Editing a nanobody against a Pandoraea response regulatory domain protein

The surface this nanobody covers is made of two helical stretches and nearby loops, where leucine, isoleucine and tyrosine side chains lie among charged and polar ones. It belongs to a response regulatory domain-containing protein from Pandoraea, and the sequence shown may be one domain of that protein.

Target: MKSCLSPKYQVYLVEDSALIRERLLTRLAALPLVHVIGFATSVREAIEGIDGHKPDAVILDLKLTDGTGLTVLKHLKEHLPGVLVIVLTNYAVPYIQDICMKGGAAFFLDKTAELGRLLEIVQTLSTQQKQ

Starting nanobody: QVKLEESGGGLVQAGRSLRLSCAASEHNHDFWFTGWFRQAPGKERESVAVIALQGGVTSYADSVKGRFTISRDNAKKTLYLQMNSLKPEDTAVYYCAAFGFDDDEPFSWGQGTQVTVSS

Predicted complex (target, then binder):
Amino acid sequence: MKSCLSPKYQVYLVEDSALIRERLLTRLAALPLVHVIGFATSVREAIEGIDGHKPDAVILDLKLTDGTGLTVLKHLKEHLPGVLVIVLTNYAVPYIQDICMKGGAAFFLDKTAELGRLLEIVQTLSTQQKQ
Amino acid sequence: QVKLEESGGGLVQAGRSLRLSCAASEHNHDFWFTGWFRQAPGKERESVAVIALQGGVTSYADSVKGRFTISRDNAKKTLYLQMNSLKPEDTAVYYCAAFGFDDDEPFSWGQGTQVTVSS
């Protein structure tokens, strides 16, 4: 009953690994105030999907089938600056983090070590009122 | 596998400038980052300056901020490192690197060029 009366925090997932994507979908679905409204595996698909859905947040991988998530990040900063971007990557080193944060990422997380922290961040965001 | 060739190293007095160049022998649009790394004797290789090919965003090590500038000539597909106000602590072998998603080796490295800064 309560889920029908409360707006859910809308998340778009950009991840080219089917195994990791399914794990993320399963873990995010357990968060009662979160709705994953779509996913993409490529830069082109991500830009089209995010532009069309206008999610509250994007979980963004840097390695995609047709390029780099840095292209998606640039697009969002330029065209949809209200969308919160969480970079989740296997390439979590300081200089890549610096580039992503300068590029508009709100969070930068290690895909293998920080999945738990990702879920905490998303849950916290989902319980806050939209402004 | 891309081949990267550095040039411009040498012996220079402290306080002077030097410009390193890196040419790619095989052009590849799949690189996401390119940059300069260095290794002094007995120390681990460290990042110096990195530039993202999408949008040109840069990152510098704290020890070189304000003194070194990374740039890329798109027409020549050549990476540069302008090193001003050189210090003896900048003495190292400098490597050009390109980061792309090669399944086996995500980094391609040049052979290195020696920079020696005398006091």
């Amino acid at each position: 009953m309560k889920s029908c009366l409360s707006p859910k925090y809308q998340v778009y997932l950009v991840e080219d690994s089917a195994l990791i994507r399914e794990r993320l979908l399963t873990r995010l679905a357990a968060l009662p105030l979160v709705h994953v409204i779509g996913f993409a595996t490529s830069v082109r698909e991500a830009i089209e999907g995010i532009d069309g859905h206008k999610p509250d947040a994007v979980i963004l991988d840097l390695k995609l089938t047709d390029g780099t998530g840095l292209t998606v990040l640039k697009h969002l900063k330029e065209h949809l600056p209200g969308v919160l971007v969480i970079v989740l990557t296997n390439y979590a080193v300081p200089y890549i983090q610096d580039i992503c944060m300068k590029g508009g990422a709100a969070f930068f997380l290690d895909k293998t070590a920080e999945l738990g922290r990702l879920l905490e961040i998303v849950q916290t965001l989902s319980t806050q009122q939209k402004q | 596998q891309v081949k990267l060739e550095e040039s411009g190293g040498g012996l220079v007095q402290a306080g002077r400038s030097l410009r390193l160049s890196c040419a790619a022998s095989e052009h590849n649009h799949d690189f996401w980052f390119t940059g300069w790394f260095r290794q002094a004797p007995g120390k681990e290789r460290e990042s110096v300056a990195v530039i993202a090919l999408q949008g040109g965003v840069t990152s510098y090590a704290d020890s070189v901020k304000g003194r070194f500038t990374i740039s890329r000539d798109n027409a020549k597909k050549t990476l540069y490192l302008q090193m001003n106000s050189l210090k003896p602590e900048d003495t190292a072998v400098y490597y050009c690197a390109a980061f792309g998603f090669d399944d086996d080796e995500p980094f391609s490295w040049g052979q290195g060029t020696q920079v020696t800064v005398s006091s």

Residues are numbered sequentially along each chain, not by an antibody scheme. Every structure and outcome here is computed rather than measured, with each effect drawn from a comparison of predicted interfaces.

At the start, the nanobody's CDR1 reaches from the target's Leu62–Thr68 loop to helical Leu70, Ile96 and Ile99. CDR2 follows the target helix from Tyr95 to Lys102, framework residues Phe37 and Ser47 also meet target Tyr95, and CDR3 touches target Lys63 and Tyr91. Each design edits the parent sequence, meaning the best one so far, and is compared with it.

Design 1. Phe33→Tyr adds a hydroxyl to a CDR1 ring that rests on target Leu70, Ile96 and Ile99. The design underperforms in silico. Tyrosine keeps the same partners, so the contacts do not explain the loss, though a polar group may be costly in so hydrophobic a patch.

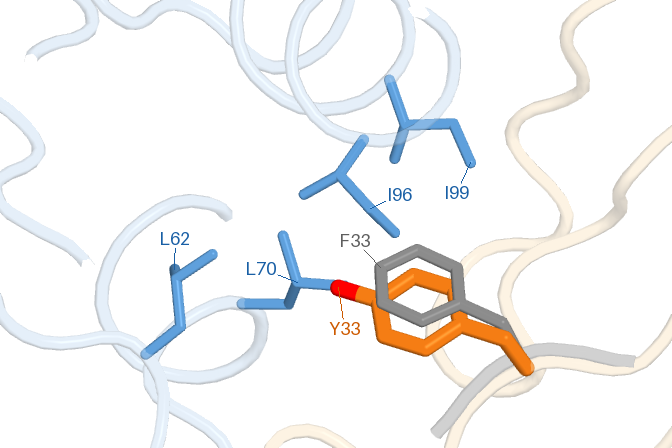
Phe33→Tyr, with the old side chain gray, the new one orange, and target Leu62, Leu70, Ile96 and Ile99 blue. Dashes in these pictures mark polar contacts in a single prediction; the description keeps to bonds found in a majority of the models.

Design 2. Ser59→Ala changes a CDR2 serine that lies against target Tyr95, Asp98 and Ile99 and hydrogen-bonds to Asp98. In silico, it underperforms by a wide margin. No reliable binding arrangement emerges. Alanine lacks only the hydroxyl, which suggests that the bond to the aspartate matters.

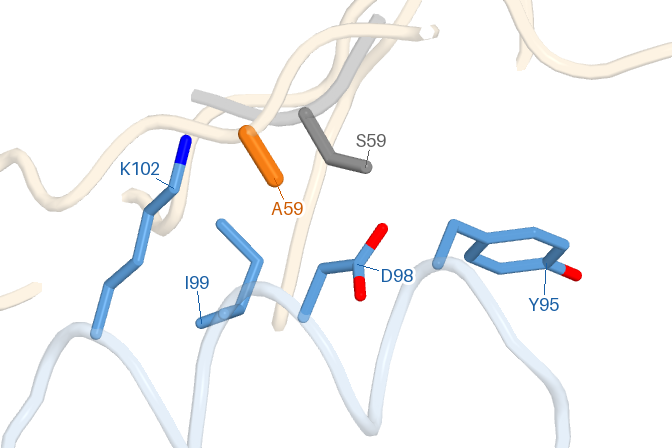
Ser59→Ala beside target Tyr95, Asp98, Ile99 and Lys102.

Design 3. Gly55→Tyr puts a ring on a CDR2 residue that only grazes target Lys74. The result is about level with the parent sequence, and the edit is dropped. Tyrosine contacts target Leu70 and Lys74 and hydrogen-bonds to the backbone of Leu70 and Thr71. Meanwhile, binder Trp32 leaves target Leu62, and binder Phe99 shifts from target Tyr91 to Tyr95. The cost of accommodating the ring may offset its added contacts.

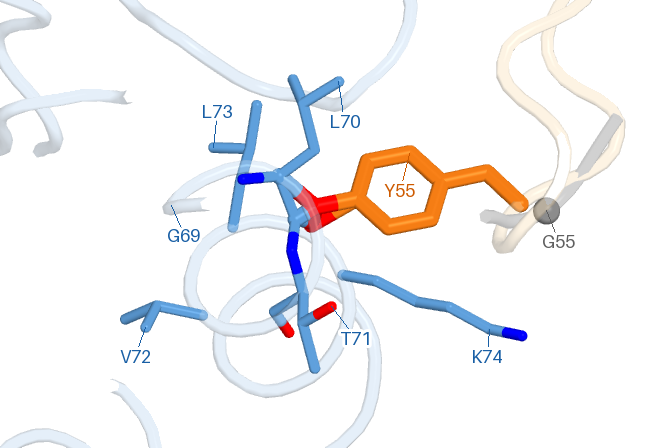
Gly55→Tyr along target residues Gly69 through Lys74.

Design 4. Ala52→Ile enlarges a CDR2 side chain that touches target Ile99. This design greatly underperforms in silico, and its placement on the target is uncertain. There is probably room for a methyl group here but not for a branched chain.

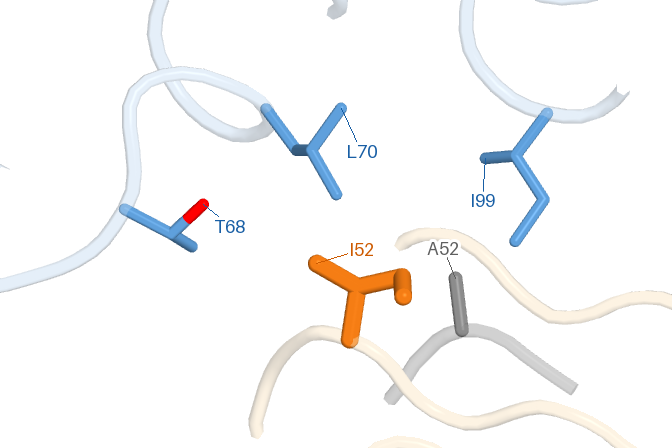
Ala52→Ile with target Thr68, Leu70 and Ile99.

Design 5. Ser59→Thr adds a methyl to the CDR2 serine that bonds to target Asp98 beside Tyr95 and Ile99. It underperforms heavily in silico. Threonine still touches Asp98 and Ile99 but loses the hydrogen bond and the contact with Tyr95, which binder Phe107 now meets. The branch may keep the hydroxyl from facing the aspartate.

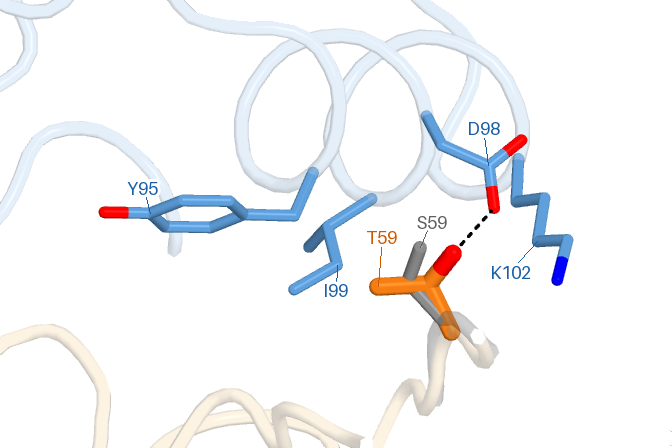
Ser59→Thr near target Tyr95, Asp98, Ile99 and Lys102.

Design 6. Ser59→Gly removes the same CDR2 side chain from its place against target Tyr95, Asp98 and Ile99. The design underperforms sharply in silico and yields no dependable complex. As with alanine, the missing hydroxyl is a likely cause.

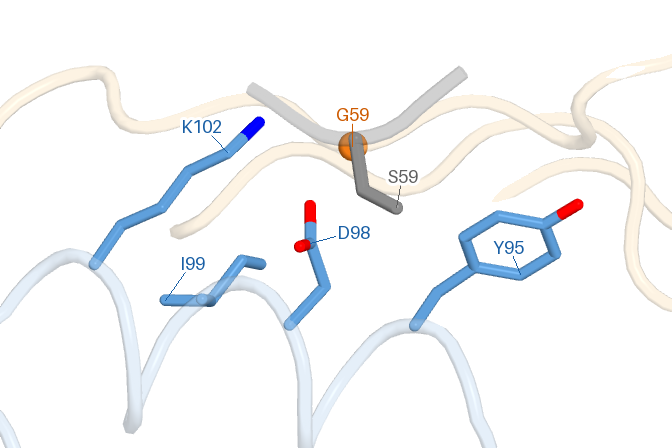
Ser59→Gly with target Tyr95, Asp98, Ile99 and Lys102.

Design 7. Phe33→Lys exchanges the CDR1 ring on target Leu70, Ile96 and Ile99 for a flexible, charged chain. In silico, it severely underperforms the parent sequence. Its contacts cannot be assigned with confidence, but a charge presumably suits these hydrocarbon side chains poorly.

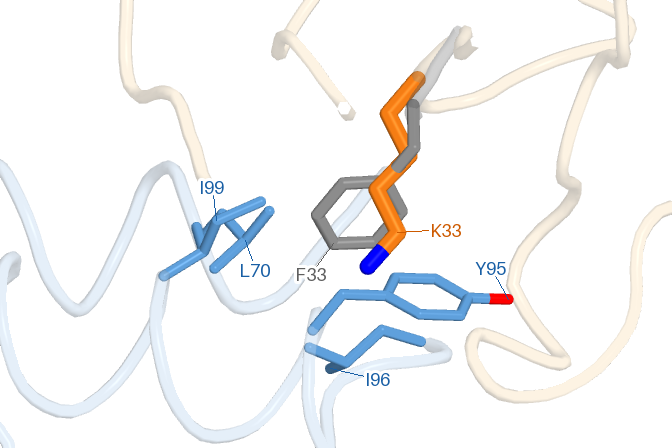
Phe33→Lys, overlaid on the parent's pose, with target Leu70, Tyr95, Ile96 and Ile99.

Design 8. Phe99→Gly strips away a CDR3 ring that touches target Tyr91. The design underperforms by a large margin in silico, with no clear docking position. Glycine probably leaves a gap in the aromatic packing and may also loosen the loop.

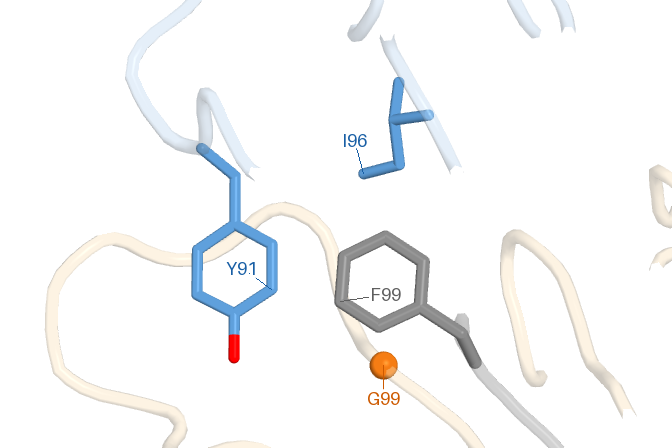
Binder Phe99→Gly beside target Tyr91 and Ile96.

Design 9. Val57→Ile adds one carbon to a CDR2 residue lying against target Ile99 and Lys102. It outperforms in silico and becomes the parent sequence. Isoleucine keeps both partners and may fill the space between them more snugly. Binder Phe99 moves from target Tyr91 to Tyr95 and binder Trp32 leaves target Leu62, but those shifts also occur in design 3 without a gain.

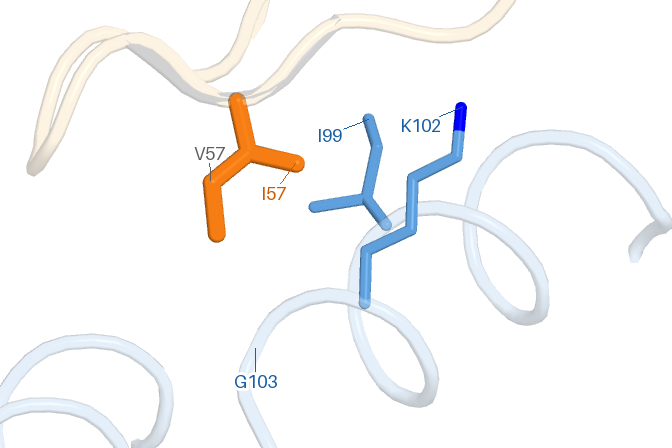
Val57→Ile with target Ile99, Lys102 and Gly103.

Design 10. Val50→Pro alters a CDR2 residue in contact with target Tyr95 and Ile99. This design strongly underperforms in silico. No trustworthy complex is predicted, perhaps because proline, with its constrained backbone and missing amide hydrogen, distorts the strand leading into the loop.

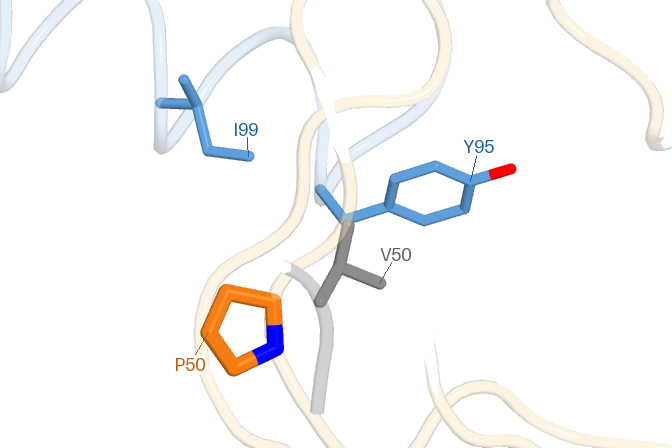
Val50→Pro, overlaid on the parent's pose, with target Tyr95 and Ile99.

Design 11. Phe99→Arg replaces the CDR3 ring, which now sits on target Tyr95 and Ile96, with a positive side chain. In silico, it underperforms markedly, leaving the binding geometry unresolved. Together with the glycine result, this suggests a need for nonpolar or aromatic bulk, beyond size alone.

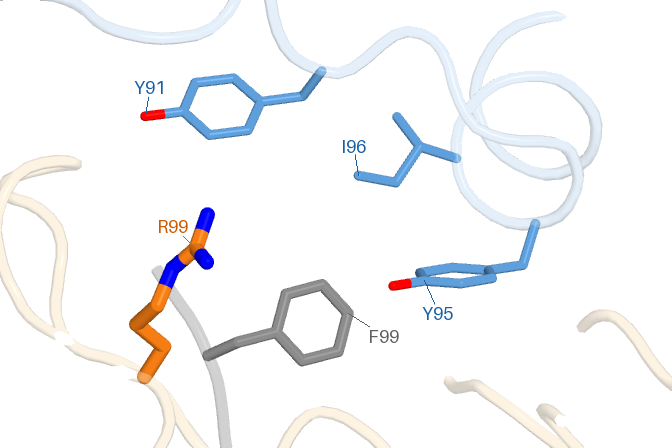
Binder Phe99→Arg, overlaid on the parent's pose, with target Tyr91, Tyr95 and Ile96.

Design 12. Glu105→Ile removes a negative charge from a CDR3 position with no consistent target contact. The design outperforms in silico, and the edit joins Ile57 in the parent sequence. Isoleucine makes no lasting contact either, so the contacts leave the gain unexplained. An indirect effect on loop shape or charge is possible.

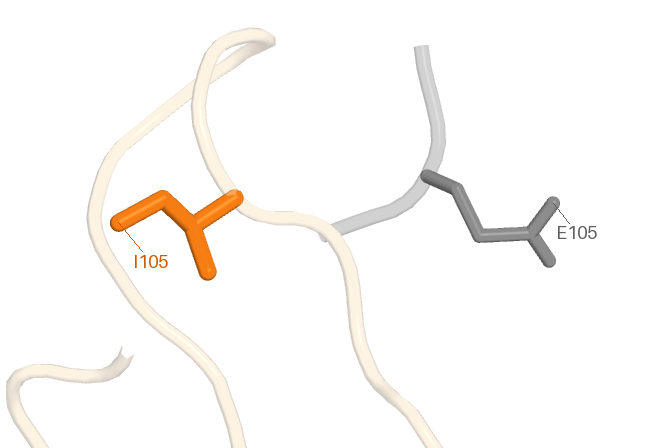
Glu105→Ile, with the earlier binder overlaid on the new pose and no target residue near enough to draw.

Design 13. Val50→Ser puts a smaller, polar residue at a CDR2 position now touching only target Tyr95. It greatly underperforms in silico and cannot be placed reliably. Like proline, serine may fail to supply valine's combination of strand support and hydrophobic packing.

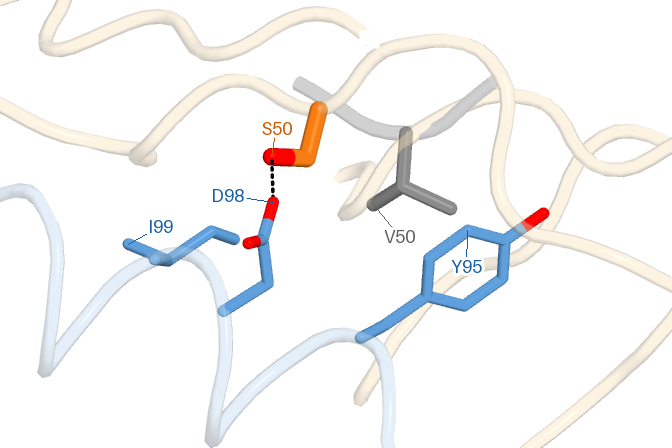
Val50→Ser near target Tyr95, Asp98 and Ile99.

Design 14. Trp32→Ser shrinks a CDR1 residue that covers target Gly67 and Thr68. The design roughly matches the parent sequence in silico, and tryptophan stays. Serine just brushes Thr68, while binder Phe101 picks up target Leu70. Either the large ring contributes little or the new contact compensates.

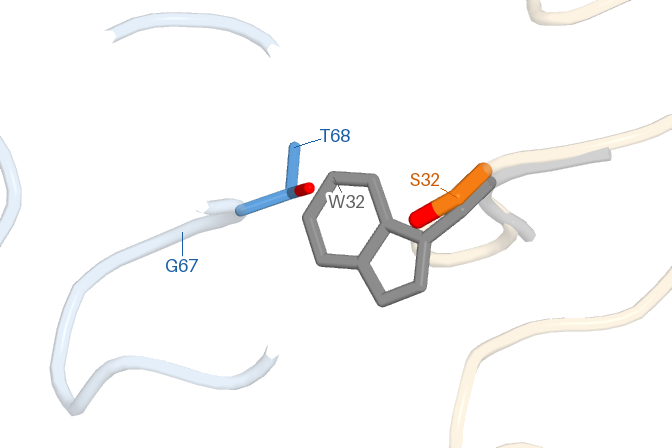
Trp32→Ser beside target Gly67 and Thr68.

Design 15. Phe33→His substitutes a smaller, polar ring for the CDR1 ring on target Leu70, Ile96 and Ile99. In silico, it underperforms by a long way. Histidine holds no steady contact, although binder Val50 regains target Ile99. With tyrosine and lysine, this points to a patch that prefers a wholly nonpolar partner.

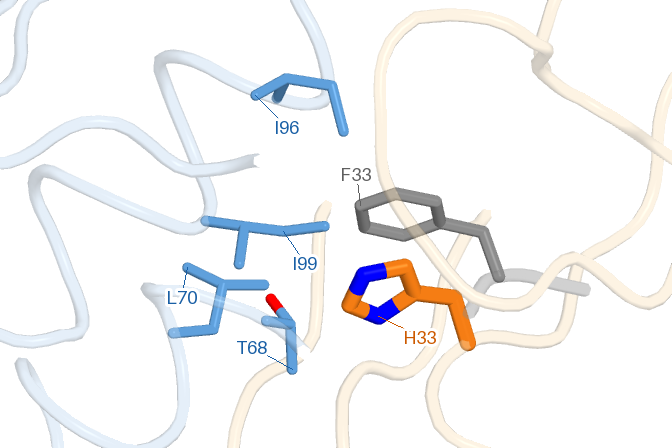
Phe33→His with target Thr68, Leu70, Ile96 and Ile99.

Design 16. Gly55→Ile gives a branched side chain to the CDR2 glycine that skims target Lys74. It outperforms in silico and is carried forward with Ile57 and Ile105. Isoleucine settles against target Leu70 and Lys74. Tyrosine reaches both without benefit, so a compact aliphatic group probably fits the leucine and the lysine's hydrocarbon stem better.

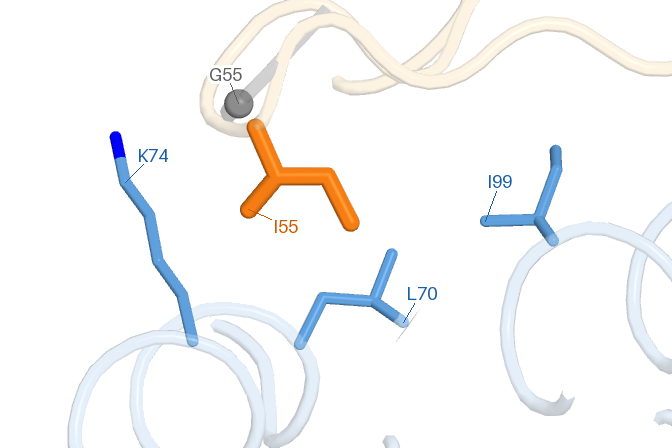
Gly55→Ile near target Leu70, Lys74 and Ile99.

Design 17. Phe101→Leu trims a CDR3 residue that contacts target Leu62, Lys63, Thr68 and Tyr91. Performance in silico is about unchanged, and phenylalanine is retained. Leucine keeps Leu62 and Tyr91, which suggests that the contacts with Lys63 and Thr68 add little.

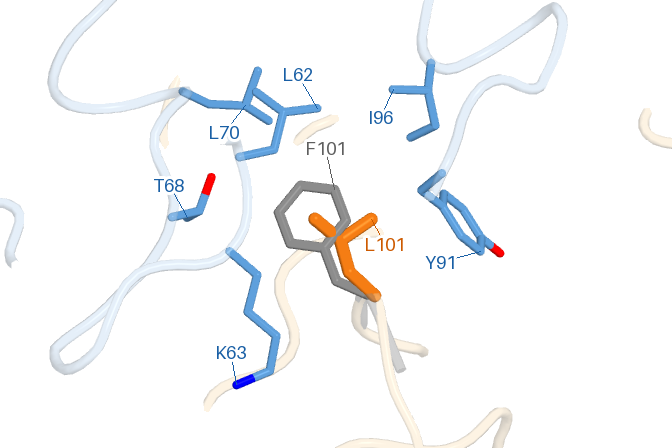
Phe101→Leu among target Leu62, Lys63, Thr68, Leu70, Tyr91 and Ile96.

Design 18. Ser59→Trp places a bulky ring where the CDR2 serine bonds to target Asp98 and touches Tyr95 and Ile99. The design underperforms heavily in silico. Tryptophan meets the same residues without the hydrogen bond, and binder Phe37 and Ser47 lose target Tyr95. The bond's absence again seems costly, and the ring may wedge the framework away.

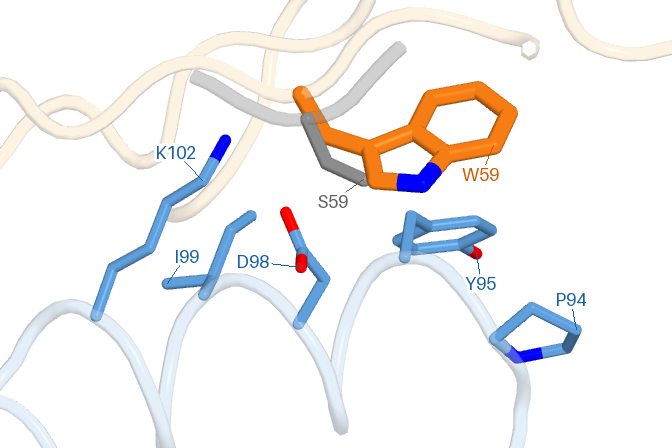
Ser59→Trp with target Pro94, Tyr95, Asp98, Ile99 and Lys102.

The best overall is design 16, which carries Gly55→Ile + Val57→Ile + Glu105→Ile. It far outperforms the starting nanobody in silico, and its interface is predicted with confidence.

Final nanobody: QVKLEESGGGLVQAGRSLRLSCAASEHNHDFWFTGWFRQAPGKERESVAVIALQIGITSYADSVKGRFTISRDNAKKTLYLQMNSLKPEDTAVYYCAAFGFDDDIPFSWGQGTQVTVSS

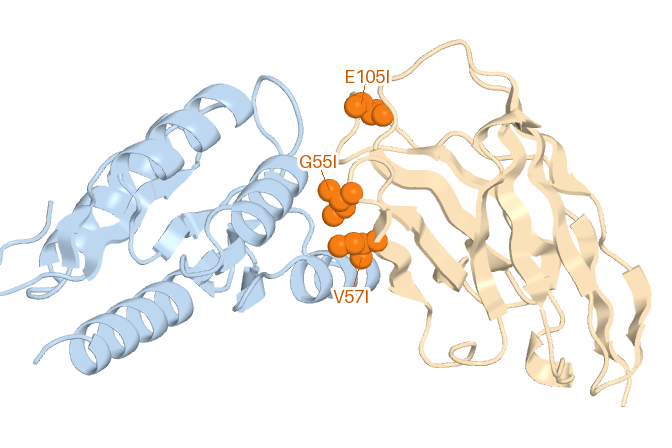
The final complex, with the target pale blue, the binder pale orange and the side chains that differ from the start as orange spheres.

The predictions favor a binder that covers the target's hydrophobic helical surface with closely fitted nonpolar side chains. Binder Phe33 sits on target Leu70, Ile96 and Ile99, while binder Val50 and Phe99 gather around target Tyr95 alongside framework Phe37 and Ser47. In CDR2, isoleucine is favored at position 55, against target Leu70 and Lys74, and at 57, against target Ile99 and Lys102, whereas position 52 does better small.

Among polar contacts, the predictions favor binder Ser59 bonded to target Asp98, and no substitute tried comes close. The final model also has hydrogen bonds from binder Gln54 to target Thr71 and from the backbone of binder Thr58 to target Lys102, though neither position is tested. Binder positions 32 and 101, facing the target's loops, each tolerate the smaller residue tried, and isoleucine is preferred to glutamate at 105 for unclear reasons. The changes to avoid are polarity or charge at binder positions 33, 50 and 99, proline at 50, glycine at 99, bulk at 52, and replacement of the serine at 59.